Side-chain replacements in a minibinder against an EthD domain-containing protein

The target is an EthD domain-containing protein from Sphingomonadaceae.

Target sequence: MFSLFLTFVHPDAARRLSVREHDRVAALVRSVPGLHRAHLFTPDIARDRYFDDGPSPMLTLQLYFPQLQTLEAAAAEGGALASLFGGLFPSLAAAEVEQQAMWTRPFATPASDMPDDITPCSYLVHYPGQPEDLSVWLRYYFANHARIMGTFPGVLEVEVFSCVDWVSQLPARHVAYFQRNRIMFESAAALEGALNSPVREEMKADRALFPPFSGTNIHFPMATDTVFGPRFAPFARGDA

Starting binder sequence: DDDDIELLFENVFPDNDDNSVLAQIIFKYKGYTFFVFVYKYDGDIYFIIYIFDDDSDDFKEYIIKV

The predicted pose of the binder on its target:
């Protein structure tokens, strides 16, 4: 699936969405035509002994589309996502907004089911620089680093994202992270526990073997709220 | 009732086999903000209505088959 990332960076790093704003964003996102599902990511705390990249963004949206054309229609001038920028959300209107569409690559985990009654936390990681050779770098990452990520104790999901060419008319800054990834846990405490496990040392050792690239990678622990598009909401038929 | 409605946003989408959402309508009425979404699912039309209280964190969700 294609993932549209929208990142809302408020000038006040301590600013949070109100409960009202969060619930209204969630409702609006469910109205996006052709949306499979979305994650609403908000700041959380999980300490990493090797990195402190400062405060997480106020909001990151990850919107899953089976088709790139449907993603691009949602990002068009007359598209469903335009209402996020129309003044309905005061905290979002004050933020600097980044946008990027990416290809979603899931990797295997030991988890068979999603646990019930959890407040999930994701570790969002972004690579803002450039590899010397993108194909060589991505091949190494998919074959080695991503497989180690699937071995974190308690990991529920592993996703890696690569670039796509895409079009948008949203009033947000186009960004070109050459790779992003996301690992998800049942809580911020579970994520922090995993970051203190021996697998974290394997990840550090493997990073030293990456093909040449510029820049660093940026890490944000984020609480995760998942909503499904109405197309995949079977209860709409049976529960009315 | 139309005299008290403040339309904030309206969008209408193409009705085709791949599109499950036909409209977004957002308006204020008497201290509430309404999000109204018109959905097509398995040949049926549904209204999904969110009623947000402007003065609290409360909201209601309704699903109405037409």

All structures and binding outcomes here are computed predictions, not experimental measurements.

Trial 1. With tyrosine in place of Phe37 and leucine in place of Phe52, the binder is predicted to be far less able to bind. In the starting design, these strand residues lie against a target helix, Phe37 at Ala27 and Ser31, and Phe52 at Asp23, Arg24 and Ala27. The variant has no reliable pose, and the effects of the added hydroxyl and the lost ring cannot be separated. The starting design remains the current lead.

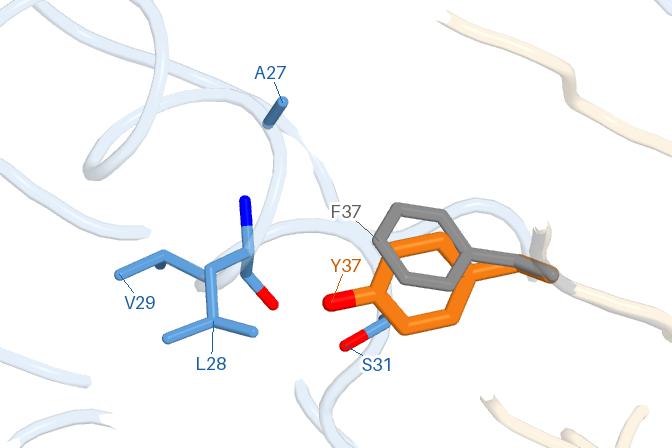
Tyrosine in place of Phe37, overlaid on the earlier pose near target Ala27, Leu28 and Ser31, with the old side chain gray, the new one orange and target residues blue. In every panel, a dashed line is a polar contact in that particular model; the text counts only contacts that most of the models share.

Trial 2. For tryptophan in place of Gln24, the predicted verdict is a roughly equivalent binder. On the second strand, a hydrogen bond to target Ser31 gives way to packing against target Leu28, Ser31 and Ala80. Binder Phe13, Val21 and Phe37 each lose some contact, which may offset the larger ring's gains. Gln24 stays.

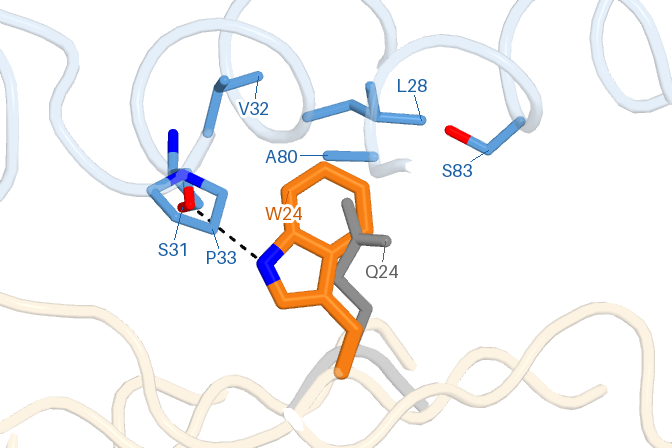
Tryptophan in place of Gln24, with target Leu28, Ser31 and Ala80.

Trial 3. Against the current lead, a variant with alanine in place of Phe35 and tyrosine in place of Phe52 is expected to bind far more weakly. Phe35, on the third strand, covers target Arg24, Ala27 and Leu28, beside Phe52. The model cannot place the variant with confidence. Alanine may leave a gap, or the tyrosine hydroxyl may fit poorly, and neither replacement is kept.

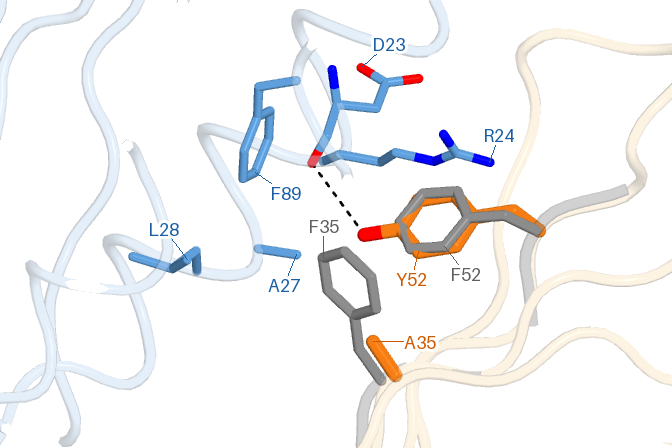
Alanine in place of Phe35 and tyrosine in place of Phe52, with target Asp23, Arg24, Ala27 and Leu28.

Trial 4. With tryptophan in place of Tyr39 and lysine in place of Glu61, the modelled complex seems more tightly bound. Tyr39, on the third strand, touches target Pro230 and hydrogen-bonds to the backbone of target Arg30. Tryptophan gives up that bond but spreads across target Ser31, Pro230 and Pro234. On the fifth strand, Lys61 trades a salt bridge with target Arg30 for a nearby like charge and a hydrogen bond to the backbone of target Pro234. Binder Tyr41 also reaches target Phe232, and binder Gln24 switches from target Ser31 to the Ala80 backbone. Broader packing may outweigh the poorer charge pairing, but neither replacement is tested alone. Both enter the current lead.

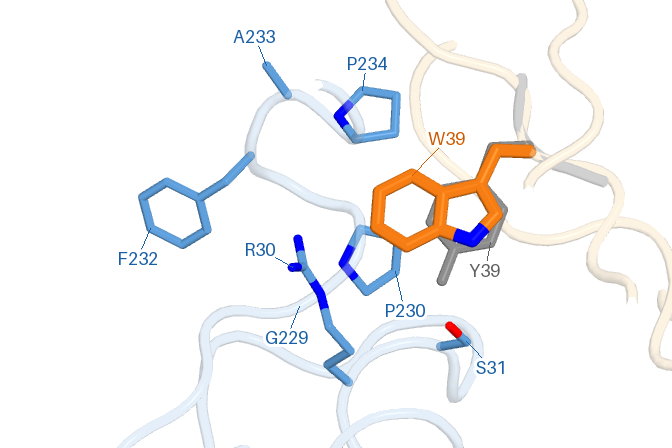
Tryptophan in place of Tyr39, with target Arg30, Ser31, Pro230 and Pro234.

Trial 5. Phenylalanine in place of Ile63 is predicted to leave the binder about as able to bind. Isoleucine, on the fifth strand, already touches target Phe235, and the ring adds target Pro234. Meanwhile, binder Phe35 loses contact with target Leu88, so the changes may cancel. Ile63 is retained.

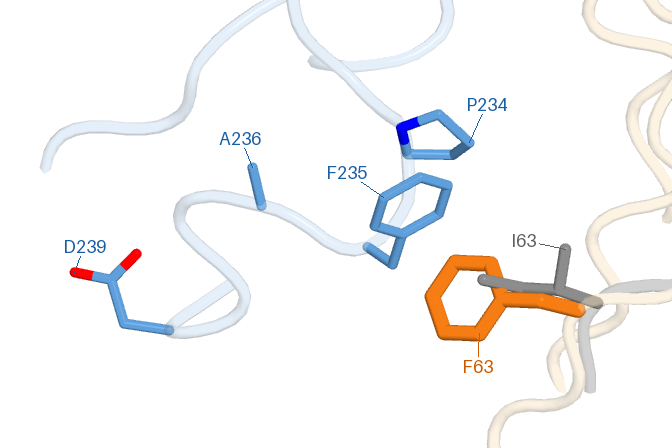
Phenylalanine in place of Ile63, with target Pro234 and Phe235.

Trial 6. For serine in place of Asp54, the computed verdict is a severely impaired binder. This loop aspartate forms a salt bridge with target Arg24, while its backbone hydrogen-bonds to target Arg20. No dependable pose emerges with serine, which is short and neutral. The result suggests that the negative charge helps anchor the loop, and Asp54 stays.

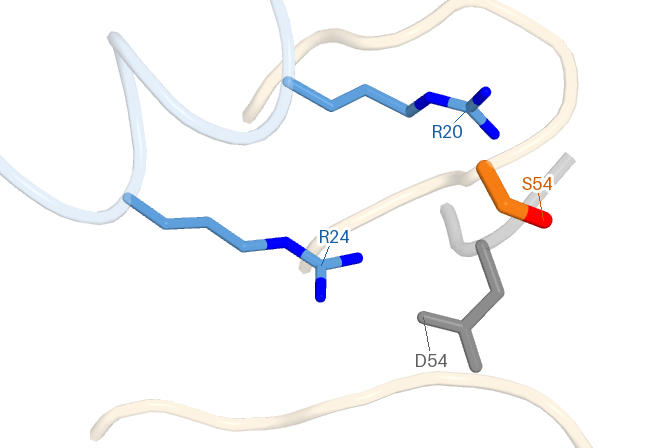
Serine in place of Asp54, overlaid on the earlier pose near target Arg20 and Arg24.

Trial 7. Relative to the current lead, the variant with leucine in place of Val21 is predicted to bind more tightly. Valine, on the second strand, touches target Ser31, Pro33 and Pro230, whereas leucine keeps only Pro33. Binder Asn11 gains hydrogen bonds to the backbone of target Gly78 and Gly79, and binder Gln24 returns to target Ser31 while releasing Ser83. Binder Lys28 also no longer sits near the like charge of target Arg24. The benefit may come from this resettling more than from leucine's own packing. Leu21 is carried forward.

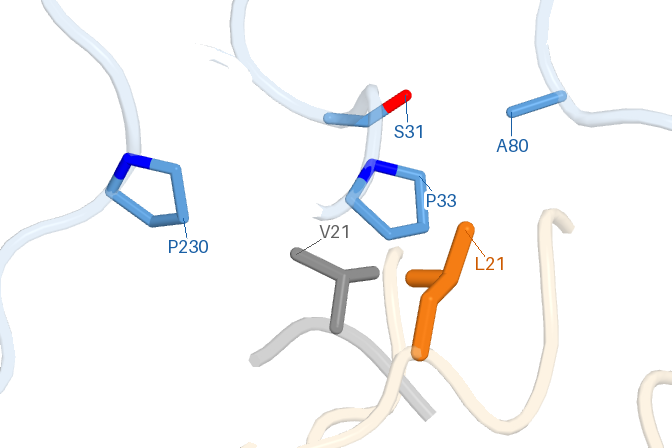
Leucine in place of Val21, with target Ser31, Pro33 and Pro230.

Trial 8. With tyrosine in place of Phe59, the predicted complex seems about as tightly bound. Either ring rests against target Asp23 from the fifth strand, and the hydroxyl finds no new partner. The current lead keeps Phe59.

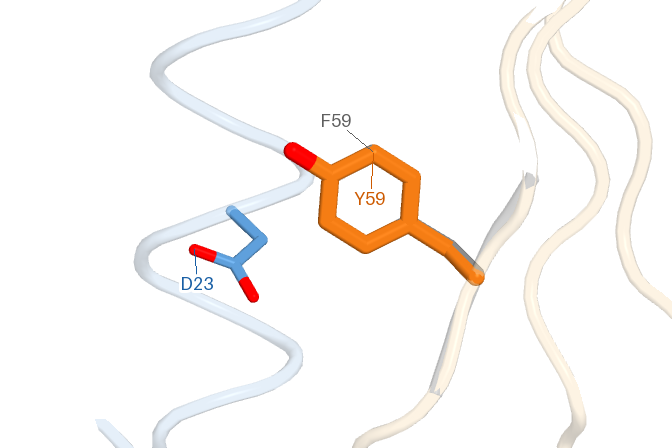
Tyrosine in place of Phe59, with target Asp23.

Trial 9. Methionine in place of Phe52 is expected to leave the binder far less able to bind. In the current lead, this fourth-strand ring lies against target Asp23 and Arg24; with methionine, the binding pose is uncertain. A flexible chain apparently cannot substitute for the flat, nonpolar ring. The paired trials with leucine and tyrosine here are consistent with a specific need for phenylalanine, which is retained.

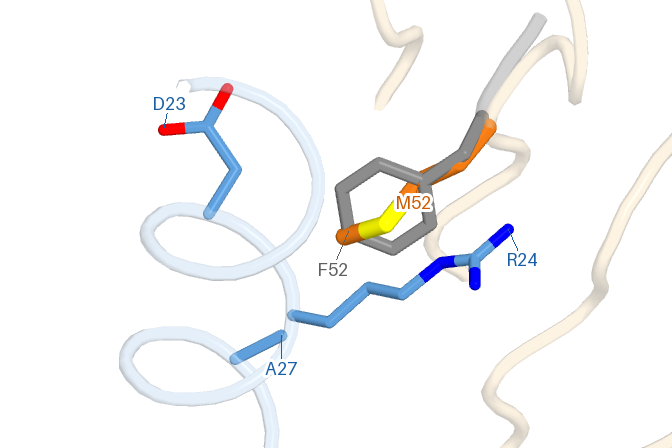
Methionine in place of Phe52, with target Asp23, Arg24 and Ala27.

Trial 10. For serine in place of Phe9 and histidine in place of Asp57, the predicted verdict is a greatly impaired binder. Phe9, on the first strand, contacts target Ser83 and Leu88. The loop residue Asp57 touches target Val19 and forms a salt bridge with target Arg20. The variant lacks both the ring and the negative charge, and yields no trustworthy pose. Either loss could be responsible, and both replacements are discarded.

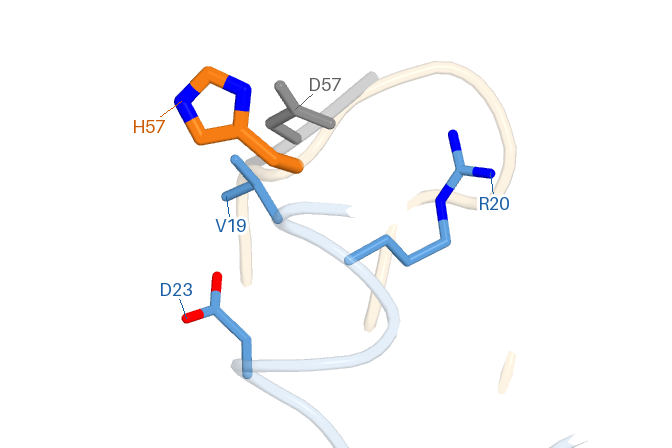
Histidine in place of Asp57, with target Val19, Arg20 and Asp23.

Trial 11. Compared with the current lead, the variant with methionine in place of Leu21 is predicted to bind more weakly. Methionine keeps the contact with target Pro33 and adds target Ser31, so the contacts do not explain the decline. Like valine, it touches more target residues than leucine yet fares less well. Leu21 stays.

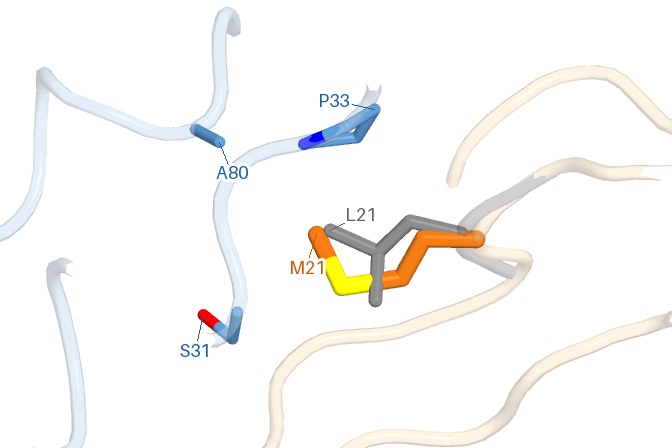
Methionine in place of Leu21, with target Ser31 and Pro33.

Trial 12. With tryptophan in place of Phe37 and histidine in place of Tyr62, the modelled complex seems far more loosely bound. Trp37 keeps the contacts with target Ala27 and Ser31, adds Leu28 and hydrogen-bonds to the Ala27 backbone. Neither residue at binder position 62 touches the target steadily. Despite some gains elsewhere, binder Phe35 loses target Leu28, and binder Asp57 loses its salt bridge with target Arg20. The larger ring may disturb the fit along the helix, although an indirect effect of histidine is possible. Neither is kept.

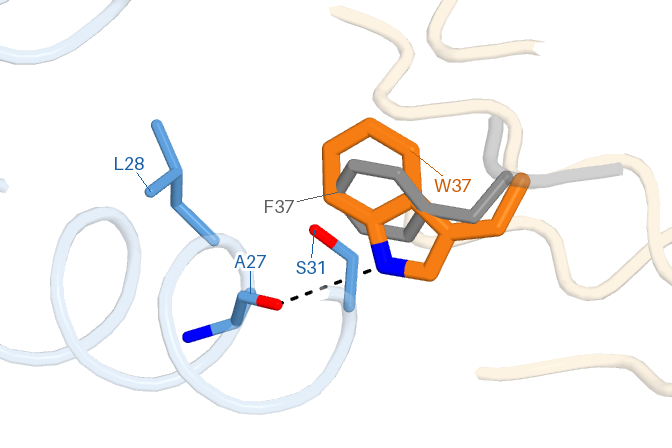
Tryptophan in place of Phe37, with target Ala27, Leu28 and Ser31.

Trial 13. Leucine in place of both Thr33 and Asp55 is predicted to leave the binder less able to bind. As before, strand position 33 lies against target Arg24, and loop position 55 only grazes target Arg20. Binder Ile63 gains target Phe235, but binder Trp39 and Tyr46 lose target Phe232, and Trp39 also loses target Ser31. Greasier, uncharged side chains may suit this arginine-rich patch poorly, though their separate effects are unknown. The current lead is unchanged.

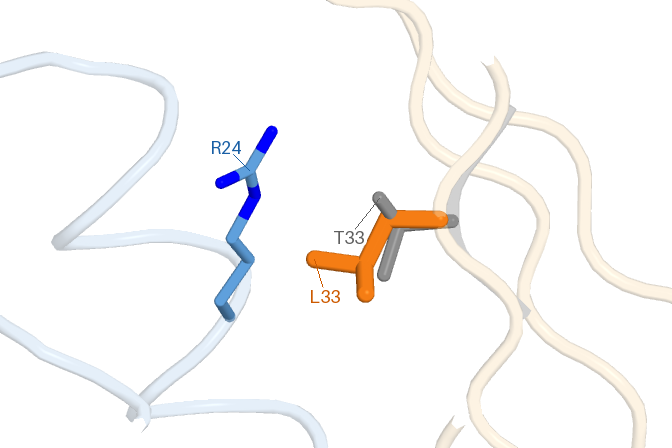
Leucine in place of Thr33, with target Arg24.

Trial 14. For glutamate in place of Tyr46, the computed verdict is an approximately equivalent binder. The fourth-strand tyrosine touches target Phe232, whereas glutamate makes no lasting contact. Binder Ile48 also loses target Phe232, and packing along the target helix shifts. The tyrosine's contact therefore appears dispensable, but the replacement offers no advantage and Tyr46 stays.

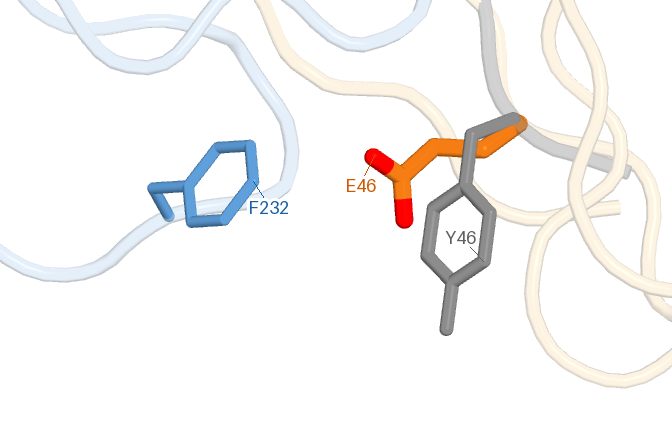
Glutamate in place of Tyr46, with target Phe232.

Trial 15. Against the current lead, the variant with tyrosine in place of Phe9 is expected to bind more tightly. Tyrosine preserves the packing against target Ser83 and Leu88, reaches Gly86 and hydrogen-bonds to the Ser83 backbone. Binder Ile48 gains target Pro230, while binder Asn11 loses its bond to target Gly79. The gain plausibly comes from keeping the ring while adding a hydroxyl that has a partner. Tyr9 is adopted.

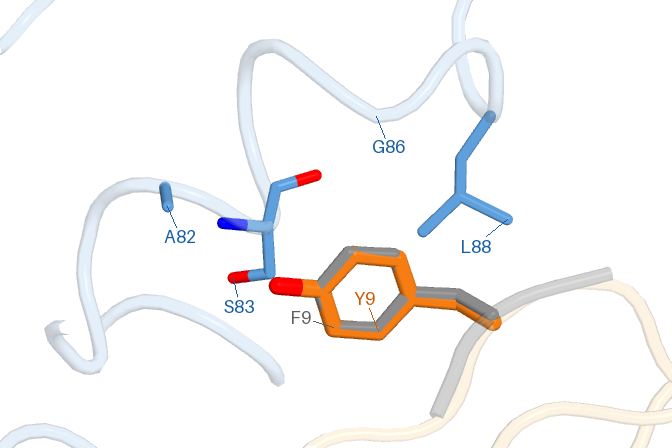
Tyrosine in place of Phe9, with target Ser83, Gly86 and Leu88.

The best design overall carries Tyr9, Leu21, Trp39 and Lys61. It has a confidently modelled interface and is predicted to bind far better than the starting design.

Final binder sequence: DDDDIELLYENVFPDNDDNSLLAQIIFKYKGYTFFVFVWKYDGDIYFIIYIFDDDSDDFKKYIIKV

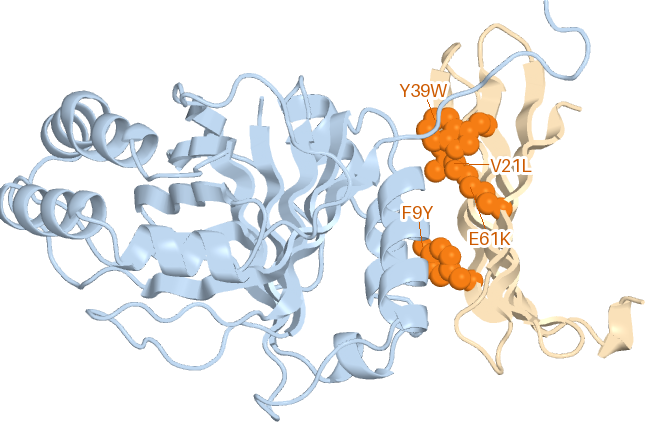
The final complex, with the target pale blue, the binder pale orange and side chains that differ from the start as orange spheres.

Against this target, the predictions favor a sheet that lays aromatic rings along the helix from target Asp23 to Ser31. The clearest case is phenylalanine at binder position 52; Phe35 and Phe37 also appear worth keeping, though they are replaced only in pairs. They favor an acidic binder loop facing target Arg20 and Arg24, with direct support for Asp54 and less certain support for Asp57.

Elsewhere, the predictions favor tyrosine at binder position 9, where target Leu88 offers packing and the Ser83 backbone a hydrogen bond, and leucine at position 21 against target Pro33. Tryptophan at binder position 39, contacting target Ser31, Pro33, Pro230 and Phe232, is supported only together with Lys61. Binder positions 24, 46, 59 and 63 tolerate the alternatives tried.

The changes to avoid, on these predictions, are removing the charge of Asp54, shrinking or enlarging the central phenylalanines, and placing methionine at position 21. Extra contacts at a single position do not reliably improve predicted binding, so each replacement is best judged across the whole interface.